# A nanobody against a Campylobacter tetratricopeptide repeat protein

The target was a tetratricopeptide repeat protein from Campylobacter.

Target sequence: MQKDLMSCYAGFGDTLYKMGDFNGAYVKHAVAFGICEEVFGTDGVNLLRAKYYALMAGDLAGLGNKKEALQNYEKALKIANKILEKNGDKHAKSLKAELESKIKEL

Starting nanobody, numbered sequentially rather than by an antibody scheme: EVQLVESGGGVVQPGGSLRLSCAASGFTVSSKYMEWVRQAPGKGPEWVSSIMGSISETLYADSVKGRFTISRDNSKNTLYLQMNSLRPEDTALYYCARGISIRGFDFDDDDYYSSQGTLVTVSS

Predicted complex (target, then binder):
Amino acid sequence: MQKDLMSCYAGFGDTLYKMGDFNGAYVKHAVAFGICEEVFGTDGVNLLRAKYYALMAGDLAGLGNKKEALQNYEKALKIANKILEKNGDKHAKSLKAELESKIKEL
Amino acid sequence: EVQLVESGGGVVQPGGSLRLSCAASGFTVSSKYMEWVRQAPGKGPEWVSSIMGSISETLYADSVKGRFTISRDNSKNTLYLQMNSLRPEDTALYYCARGISIRGFDFDDDDYYSSQGTLVTVSS
């Protein structure tokens, strides 16, 4: 229900991104991110929060806002690093590698 | 276990119509983000259409807008793609998918899952 709503907004944002509407994509991804924080909170390590920061970073990069995109990628990377320090999670390791690649492309 | 089984592909002349079906089991399609994707020979995957169940929205790629209609039948747990006014450039393997895999990131607790695909050939 809340999780399905979050996923639908994330998908909506991605579809707008593919269509070149980067501002619309950012808005929808921000809605999904807000639902994520409502459901899972802002405390501790949360891989899904990191993924939403990465999505919004890509939208900002599409708008040409490279500084803001970097700030969001760095927020995602900080969360991924905290998860890796805690338990070596393989999904966090994969996300970290992808984030570093995206940052290089900026 | 999640399963998506598509059907309805085939060979059709330009201007013709086909209806693709995607029957789901192991989850309920009604509130999910669902999409159709196609892959033409020698090309990468191309997003075709999405249905965003929880917010009751649909979107279409510009190349198919006005010709294709995505829909679902919740009582049959089935996703559909009605394809009208077909053109040779619509020739592709068509598959359905649940979930979101965006720019290399999976975004559901349930991983992105796609069907194997059904071939649509539009030729004279």

Nothing was measured: all structures and outcomes here are computed predictions.

## Step 1. Ser31Ile + Met52Phe

Binder Ser31 hydrogen-bonded to target Asp4, while Met52 lay against target Cys8 and Phe12. With these edits, predicted binding came out stronger than for the starting design, and the variant became the incumbent, the basis for further edits.

Ile31 touched target Asp4 without the hydrogen bond, and Phe52 spread across target Cys8, Gly11, Phe12 and Thr15. The pose shifted, bringing binder Leu59 onto target Leu16, while some contacts elsewhere lapsed. Glycine leaves a hollow on a helix surface, which the flat ring plausibly covered, although neither edit was tested alone.

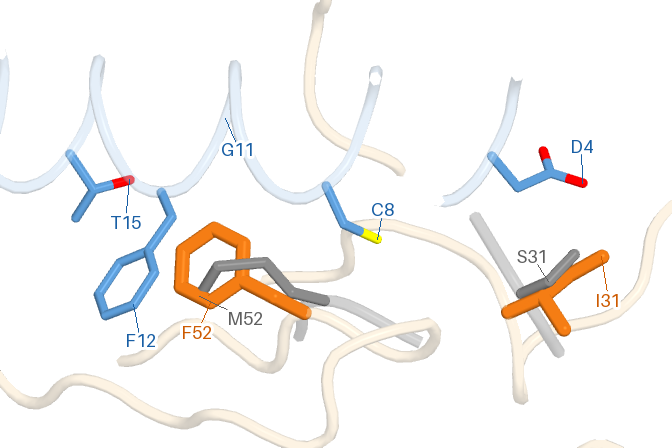
Met52Phe and Ser31Ile, with old side chains gray, new ones orange, and target Asp4, Cys8, Gly11, Phe12 and Thr15 blue. Throughout, dashed lines are the polar contacts of just the one model drawn; the text follows the consensus of the predictions, so the two can differ.

## Step 2. Ile31Leu + Phe52Val + Leu59Phe + Phe105Leu

Ile31 touched target Asp4, Phe52 and Leu59 shared target Phe12 and Thr15, and Phe105 rested on target Leu48 and Lys51. The set, compared with the incumbent, was predicted to reduce affinity. No reliable pose emerged, but valine may have been too short to replace the ring at position 52.

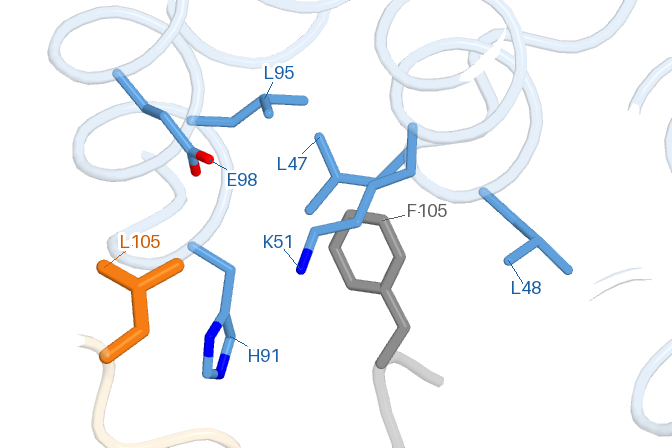
Phe105Leu, overlaid on the earlier pose, near target Leu48 and Lys51.

## Step 3. Gly53Gln + Leu59Tyr

Gly53 grazed target Cys8, and Leu59 sat against target Phe12, Thr15 and Leu16. The pair pushed predicted binding sharply downward. The binder could not be placed with confidence; since both edits added bulk beside the same helix, crowding was a possible cause.

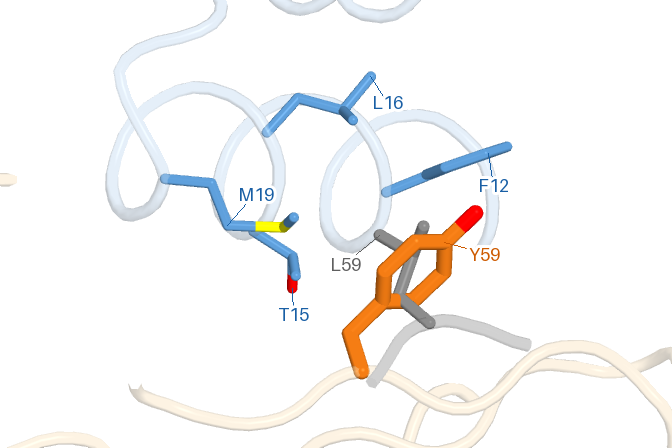
Leu59Tyr beside target Phe12, Thr15, Leu16 and Met19.

## Step 4. Ile100Thr + Phe105Gly + Asp106Tyr

Ile100 and Asp106 only brushed target Asp14 and Leu48, respectively, while Phe105 leaned on target Leu48 and Lys51. Computed affinity following these edits turned out about unchanged, and the incumbent stayed. Thr100 and Gly105 made no lasting contact, but Tyr106 reached target Phe40, so one ring may have compensated for the loss of another.

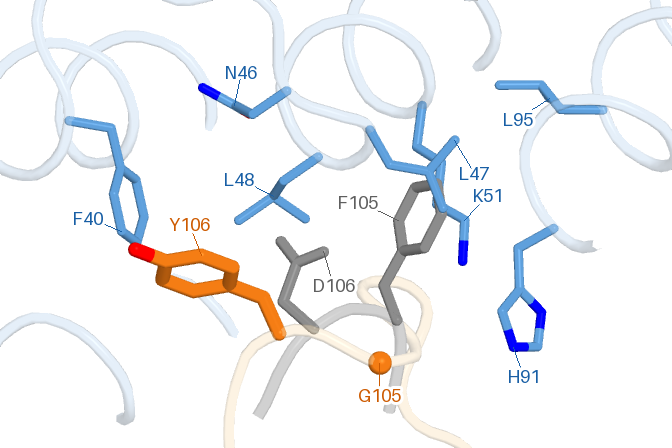
Phe105Gly and Asp106Tyr near target Phe40, Leu48 and Lys51.

## Step 5. Phe52Met + Phe105Tyr

Phe52 covered the patch around target Gly11, and Phe105 met target Leu48 and Lys51. With both replaced, modelled binding came out far weaker than for the incumbent. The new contacts were uncertain. Exchanging a rigid ring for flexible methionine seemed a likelier cause than adding a hydroxyl at position 105.

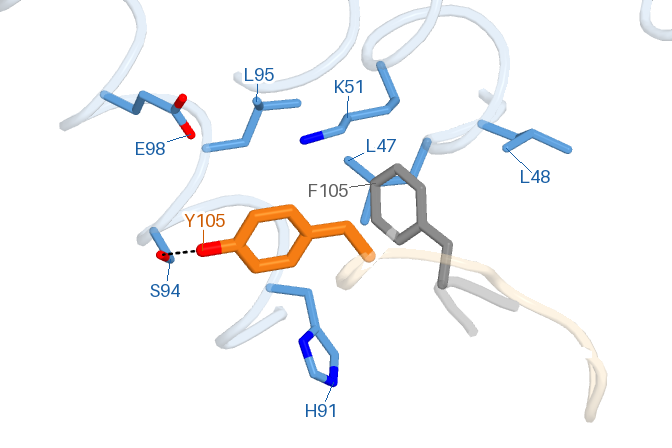
Phe105Tyr near target Leu47, Leu48 and Lys51.

## Step 6. Phe52Met + Ser54Arg + Phe105Leu

The same two rings were edited along with Ser54, which touched target Leu5 and Cys8. This combination was predicted to reduce affinity greatly relative to the incumbent. It gave no dependable pose; besides the loss of aromatic surface, a long, charged arginine may have fitted poorly where serine had sat.

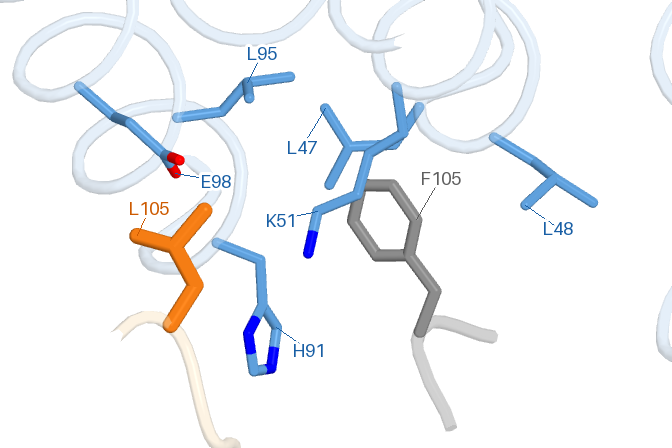
Phe105Leu, superposed on the earlier pose, with target Leu47, Leu48 and Lys51.

## Step 7. Ile55Val + Leu59Val + Arg103Lys

Ile55 contacted target Cys8, Tyr9 and Phe12, Leu59 continued along that helix, and Arg103 had no regular partner. In essence, the edits moved predicted binding downward. The pose was unresolved, but shortening both aliphatic side chains probably loosened the packing around target Phe12.

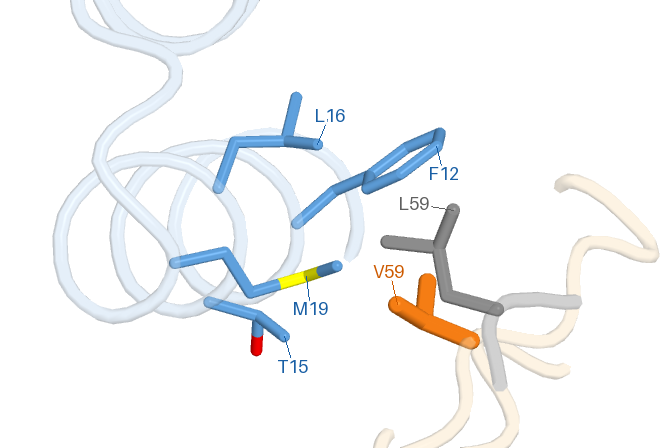
Leu59Val beside target Phe12, Thr15 and Leu16.

## Step 8. Phe52Met + Ile55Glu + Phe105Leu

Phe52 and Ile55 both lay on target Cys8 and Phe12, and Phe105 on target Leu48 and Lys51. Expected affinity after the edits turned out far lower, with no trustworthy pose. A carboxylate is costly to bury against nonpolar surface, so Glu55 may have compounded the removal of the rings.

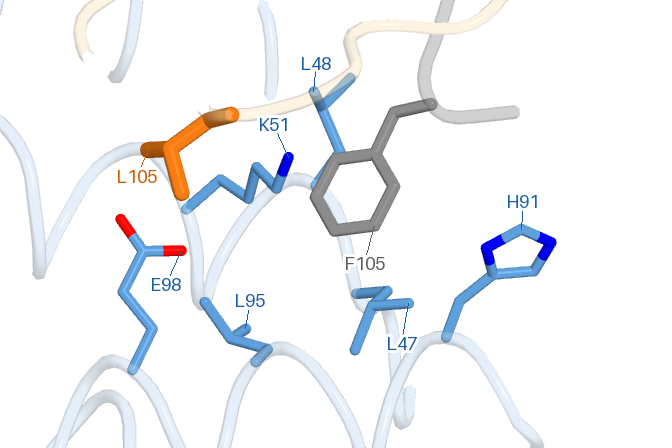
Phe105Leu, laid over the earlier pose, near target Leu48, Lys51 and Leu95.

## Step 9. Phe52Leu + Ser54Val + Ile55Met + Ile102Val

Phe52, Ser54 and Ile55 clustered around target Cys8, while Ile102 touched target Tyr52 and Leu55. With these edits, predicted binding came out much weaker than for the incumbent. Contacts could not be assigned. Every replacement was nonpolar, which suggested that the site needed shape as well as hydrophobicity.

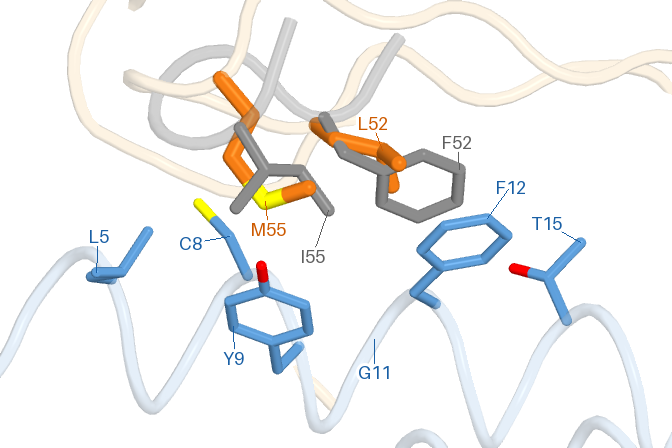
Ile55Met and Phe52Leu beside target Cys8, Tyr9, Gly11 and Phe12.

## Step 10. Ile31Lys + Glu57Leu + Ile102Phe + Arg103Tyr

Ile31 met target Asp4, Glu57 target Phe12, and Ile102 target Tyr52 and Leu55; Arg103 was unengaged. The set, compared with the incumbent, was predicted to reduce affinity severely. Lys31 might in principle have paired with target Asp4, but no credible pose emerged to show this or to explain the loss.

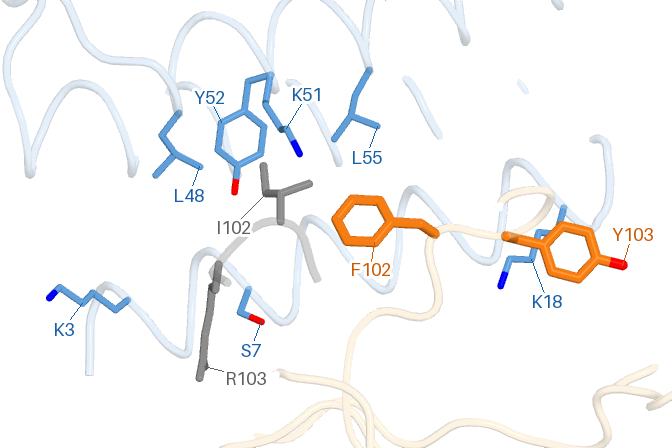
Arg103Tyr and Ile102Phe, overlaid on the earlier pose, near target Lys51, Tyr52 and Leu55.

## Step 11. Ile100Val + Ser101Pro + Arg103His + Phe105Tyr

Ile100 and Ser101 skimmed target Asp14 and Ser7, respectively, Arg103 lacked a stable contact, and Phe105 lay on target Leu48 and Lys51. Together, the edits pushed predicted binding upward, and all were carried into a new incumbent.

His103 settled among target Leu48, Lys51, Tyr52 and Leu55, hydrogen-bonding to that tyrosine and, through its own backbone, to the lysine. Pro101 pressed on target Ser7 and Ala10, Tyr105 retained target Leu48, and Val100 had no consistent partner. Binder Phe107 also gained target Met6. Proline may have stiffened the loop while compact histidine fitted where arginine had not, though their contributions were not separated.

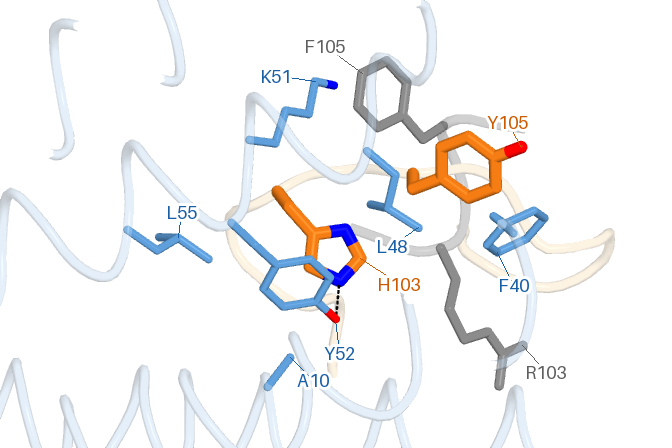
Arg103His and Phe105Tyr, with the old binder laid onto the new pose, near target Leu48, Lys51, Tyr52 and Leu55.

## Step 12. Ile31Val + Ser50Thr + Phe52Trp + Leu59Met

Ile31 touched target Asp4, and Ser50 was unengaged. Phe52 covered target Cys8, Gly11 and Phe12, while Leu59 spanned target Phe12, Thr15, Leu16 and Met19. Modelled affinity following the edits turned out far lower. The pose was uncertain, but tryptophan may have been too large for the space that phenylalanine filled.

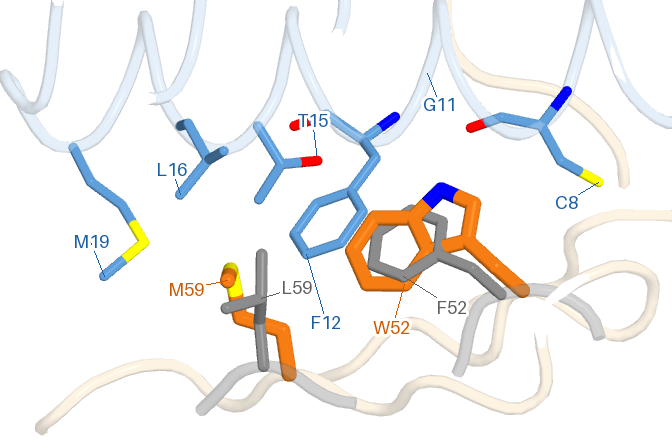
Phe52Trp and Leu59Met beside target Gly11, Phe12, Thr15 and Met19.

## Step 13. Pro101Ala + Tyr105Phe

Pro101 rested on target Ser7 and Ala10, and Tyr105 on target Leu48. With this pair of edits, predicted binding came out weaker than for the incumbent. Ala101 kept only target Ala10, and Phe105 held no stable contact. Unedited binder Ile102 lost its backbone hydrogen bond to target Asp14 and its packing against target Asp14 and Leu55, suggesting that the proline, the tyrosine or both had helped position the whole loop.

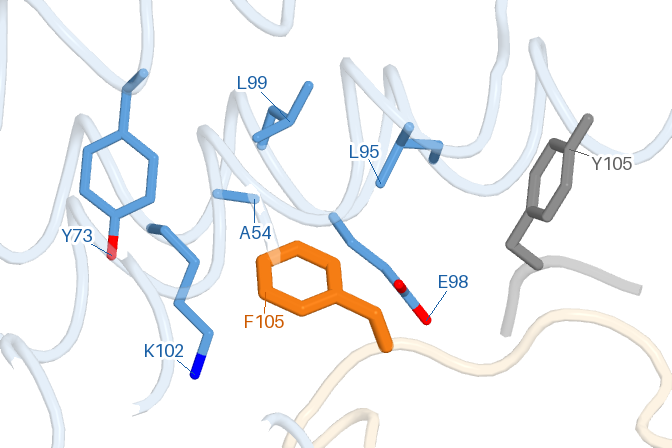
Tyr105Phe, with the old binder laid onto the new pose, near target Ala54, Leu95 and Glu98.

## Step 14. Ile31Leu + Phe52His + Pro101Tyr + Ile102Asn

The old residues lined one helix, meeting target Asp4, Gly11, Ala10 and Asp14, respectively. Their replacement was predicted to reduce affinity steeply compared with the incumbent. No reliable complex resulted. His52 and Asn102 put polar groups where hydrocarbon had packed, and Tyr101 removed a backbone constraint; any of these could have contributed.

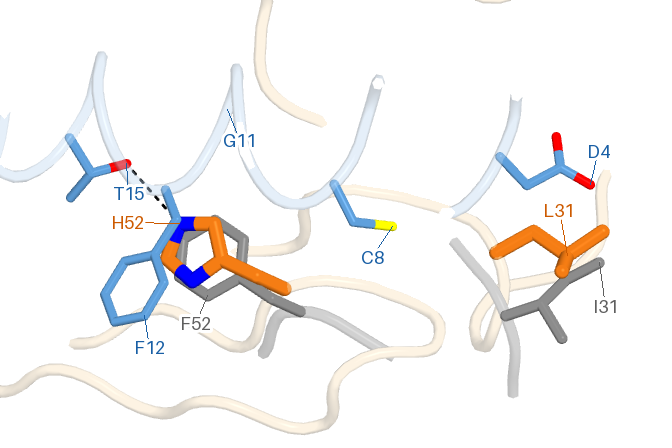
Phe52His and Ile31Leu beside target Asp4, Cys8, Gly11 and Phe12.

## Step 15. Glu57Asn + Phe107Gln

Glu57 lay along target Phe12, and Phe107 nestled among target Lys3, Met6, Phe40 and Leu48. The pair drove computed binding far downward, leaving the pose undefined. Glutamine was probably a poor substitute for a ring in that largely nonpolar cluster, although Asn57 may also have mattered.

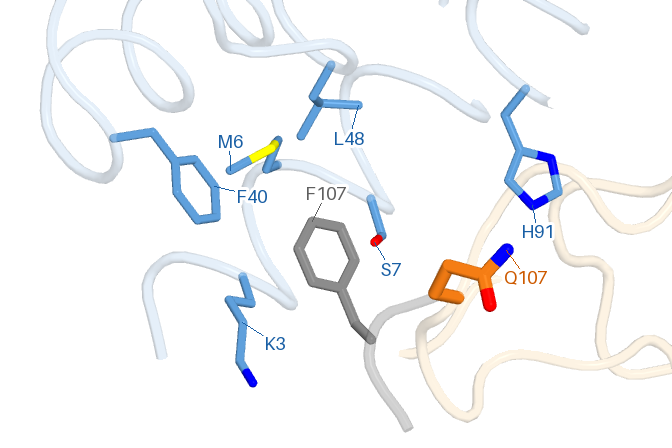
Phe107Gln, superposed on the earlier pose, near target Lys3, Met6, Phe40 and Leu48.

## Step 16. Lys32Arg + Phe52Gly + Pro101Tyr + Phe107Ile

Lys32 formed a salt bridge with target Asp4, while Phe52, Pro101 and Phe107 occupied the patches around target Gly11, Ala10 and Met6, respectively. Predicted affinity after these edits turned out much lower. The binder found no convincing placement, plausibly because several separate packing sites were disturbed at once.

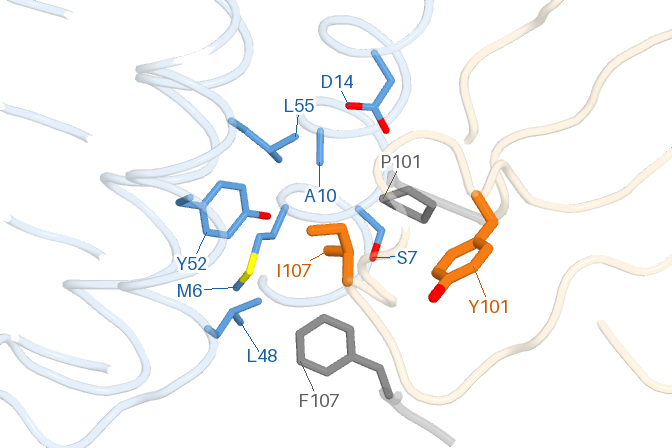
Phe107Ile and Pro101Tyr, overlaid on the earlier pose, near target Met6, Ser7, Ala10 and Leu48.

## Step 17. Lys32Tyr + Phe52Met + His103Tyr

Lys32 paired with target Asp4, Phe52 covered target Gly11, and His103 hydrogen-bonded to target Lys51 and Tyr52. With all three changed, modelled binding came out far weaker than for the incumbent. The new contacts were indeterminate; the lost charge, the lost ring and extra bulk at position 103 were all possible causes.

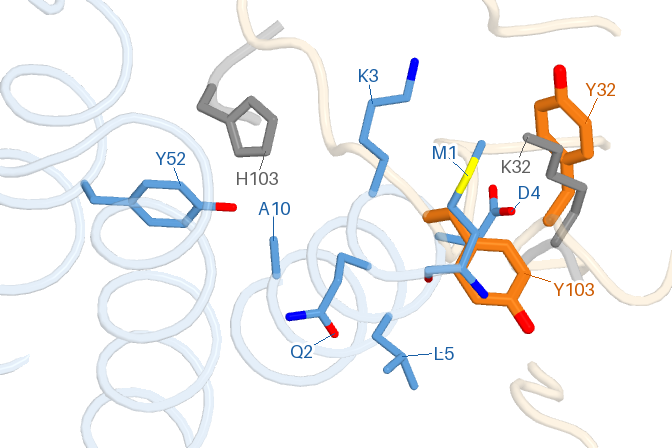
His103Tyr and Lys32Tyr, laid over the earlier pose, near target Asp4, Ala10 and Tyr52.

## Step 18. Ser56Gly + Asp108Gly + Asp109Gly

None of these binder residues touched the target consistently. The edits, compared with the incumbent, were predicted to enhance affinity, and this variant took its place.

The glycines made no lasting contacts either. Binder Phe52 drew away from target Cys8, and binder Ser54 from target Asp4 and Leu5, so the contacts did not explain the gain. Greater backbone freedom or reduced negative charge may have helped.

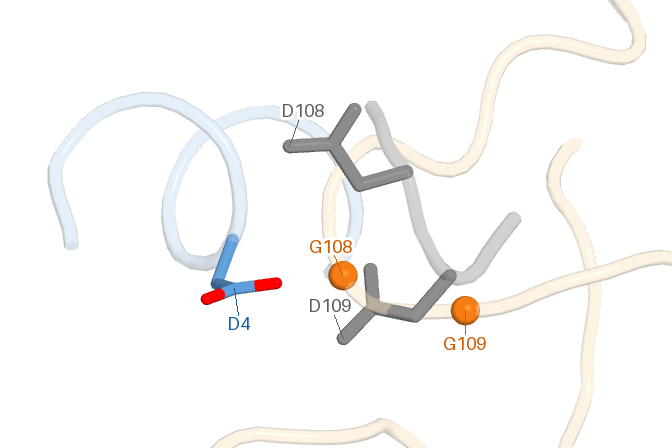
Asp108Gly and Asp109Gly, with the old binder laid onto the new pose and target Asp4 drawn.

## Step 19. Glu57Asn + Tyr105Trp

Glu57 touched target Phe12, and Tyr105 lay against target Leu48 and Lys51. The pair sent predicted binding steeply downward, without a dependable pose. Tryptophan may have been too bulky, but Glu57Asn had also accompanied the large loss in step 15, which cast suspicion on the shorter, neutral side chain.

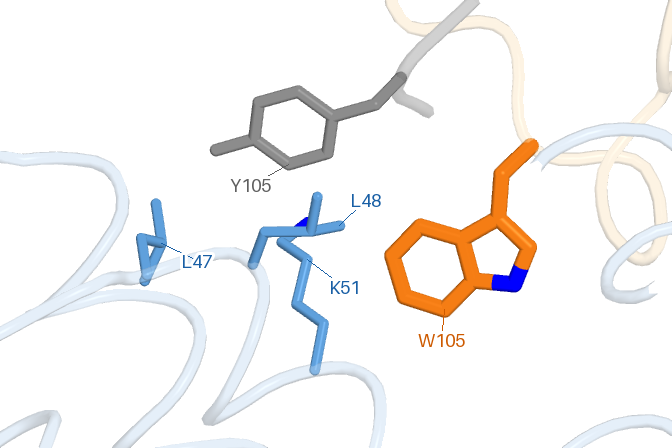
Tyr105Trp, overlaid on the earlier pose, near target Leu47, Leu48 and Lys51.

## The resulting design

The best design was the incumbent from step 18. It combined the edits of steps 1, 11 and 18 and was predicted to bind far more strongly than the starting nanobody.

Final sequence: EVQLVESGGGVVQPGGSLRLSCAASGFTVSIKYMEWVRQAPGKGPEWVSSIFGSIGETLYADSVKGRFTISRDNSKNTLYLQMNSLRPEDTALYYCARGVPIHGYDFGGDDYYSSQGTLVTVSS

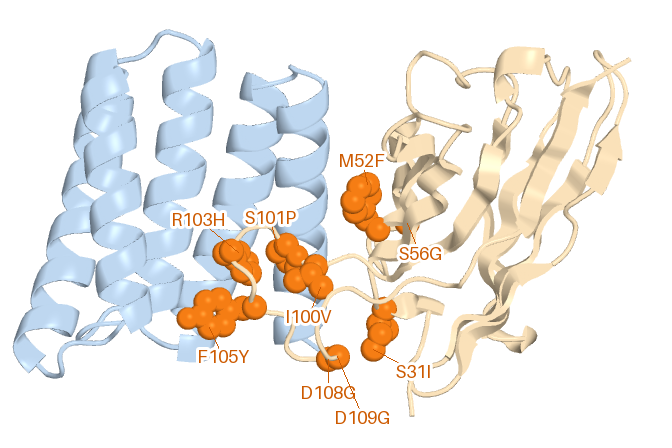
The whole final complex, with the target pale blue, the binder pale orange and side chains that differ from the start as orange spheres.

## What this target wants from a binder

The predictions favored close nonpolar packing along the target's first helix: a phenyl ring at binder position 52 over target Gly11, with binder Ile55 and Leu59 around target Phe12. Binder Tyr33, Trp47 and Glu57 extended this surface, and Lys32 supplied a positive charge for target Asp4.

In the binder's long loop, they favored rigid Pro101 against target Ser7 and Ala10, a backbone hydrogen bond from Ile102 to target Asp14, and compact, hydrogen-bonding His103 beside target Lys51 and Tyr52. Aromatic Tyr105 and Phe107 covered target Leu48, the latter also reaching target Met6 and Phe40. Glycines at binder positions 56, 108 and 109 were favored as a group.

The predictions argued against replacing binder Phe52, resizing Ile55 or Leu59, shortening Glu57, or putting polar side chains at positions 55, 102 and 107. Because edits always came in combination, each single-residue preference remains an inference.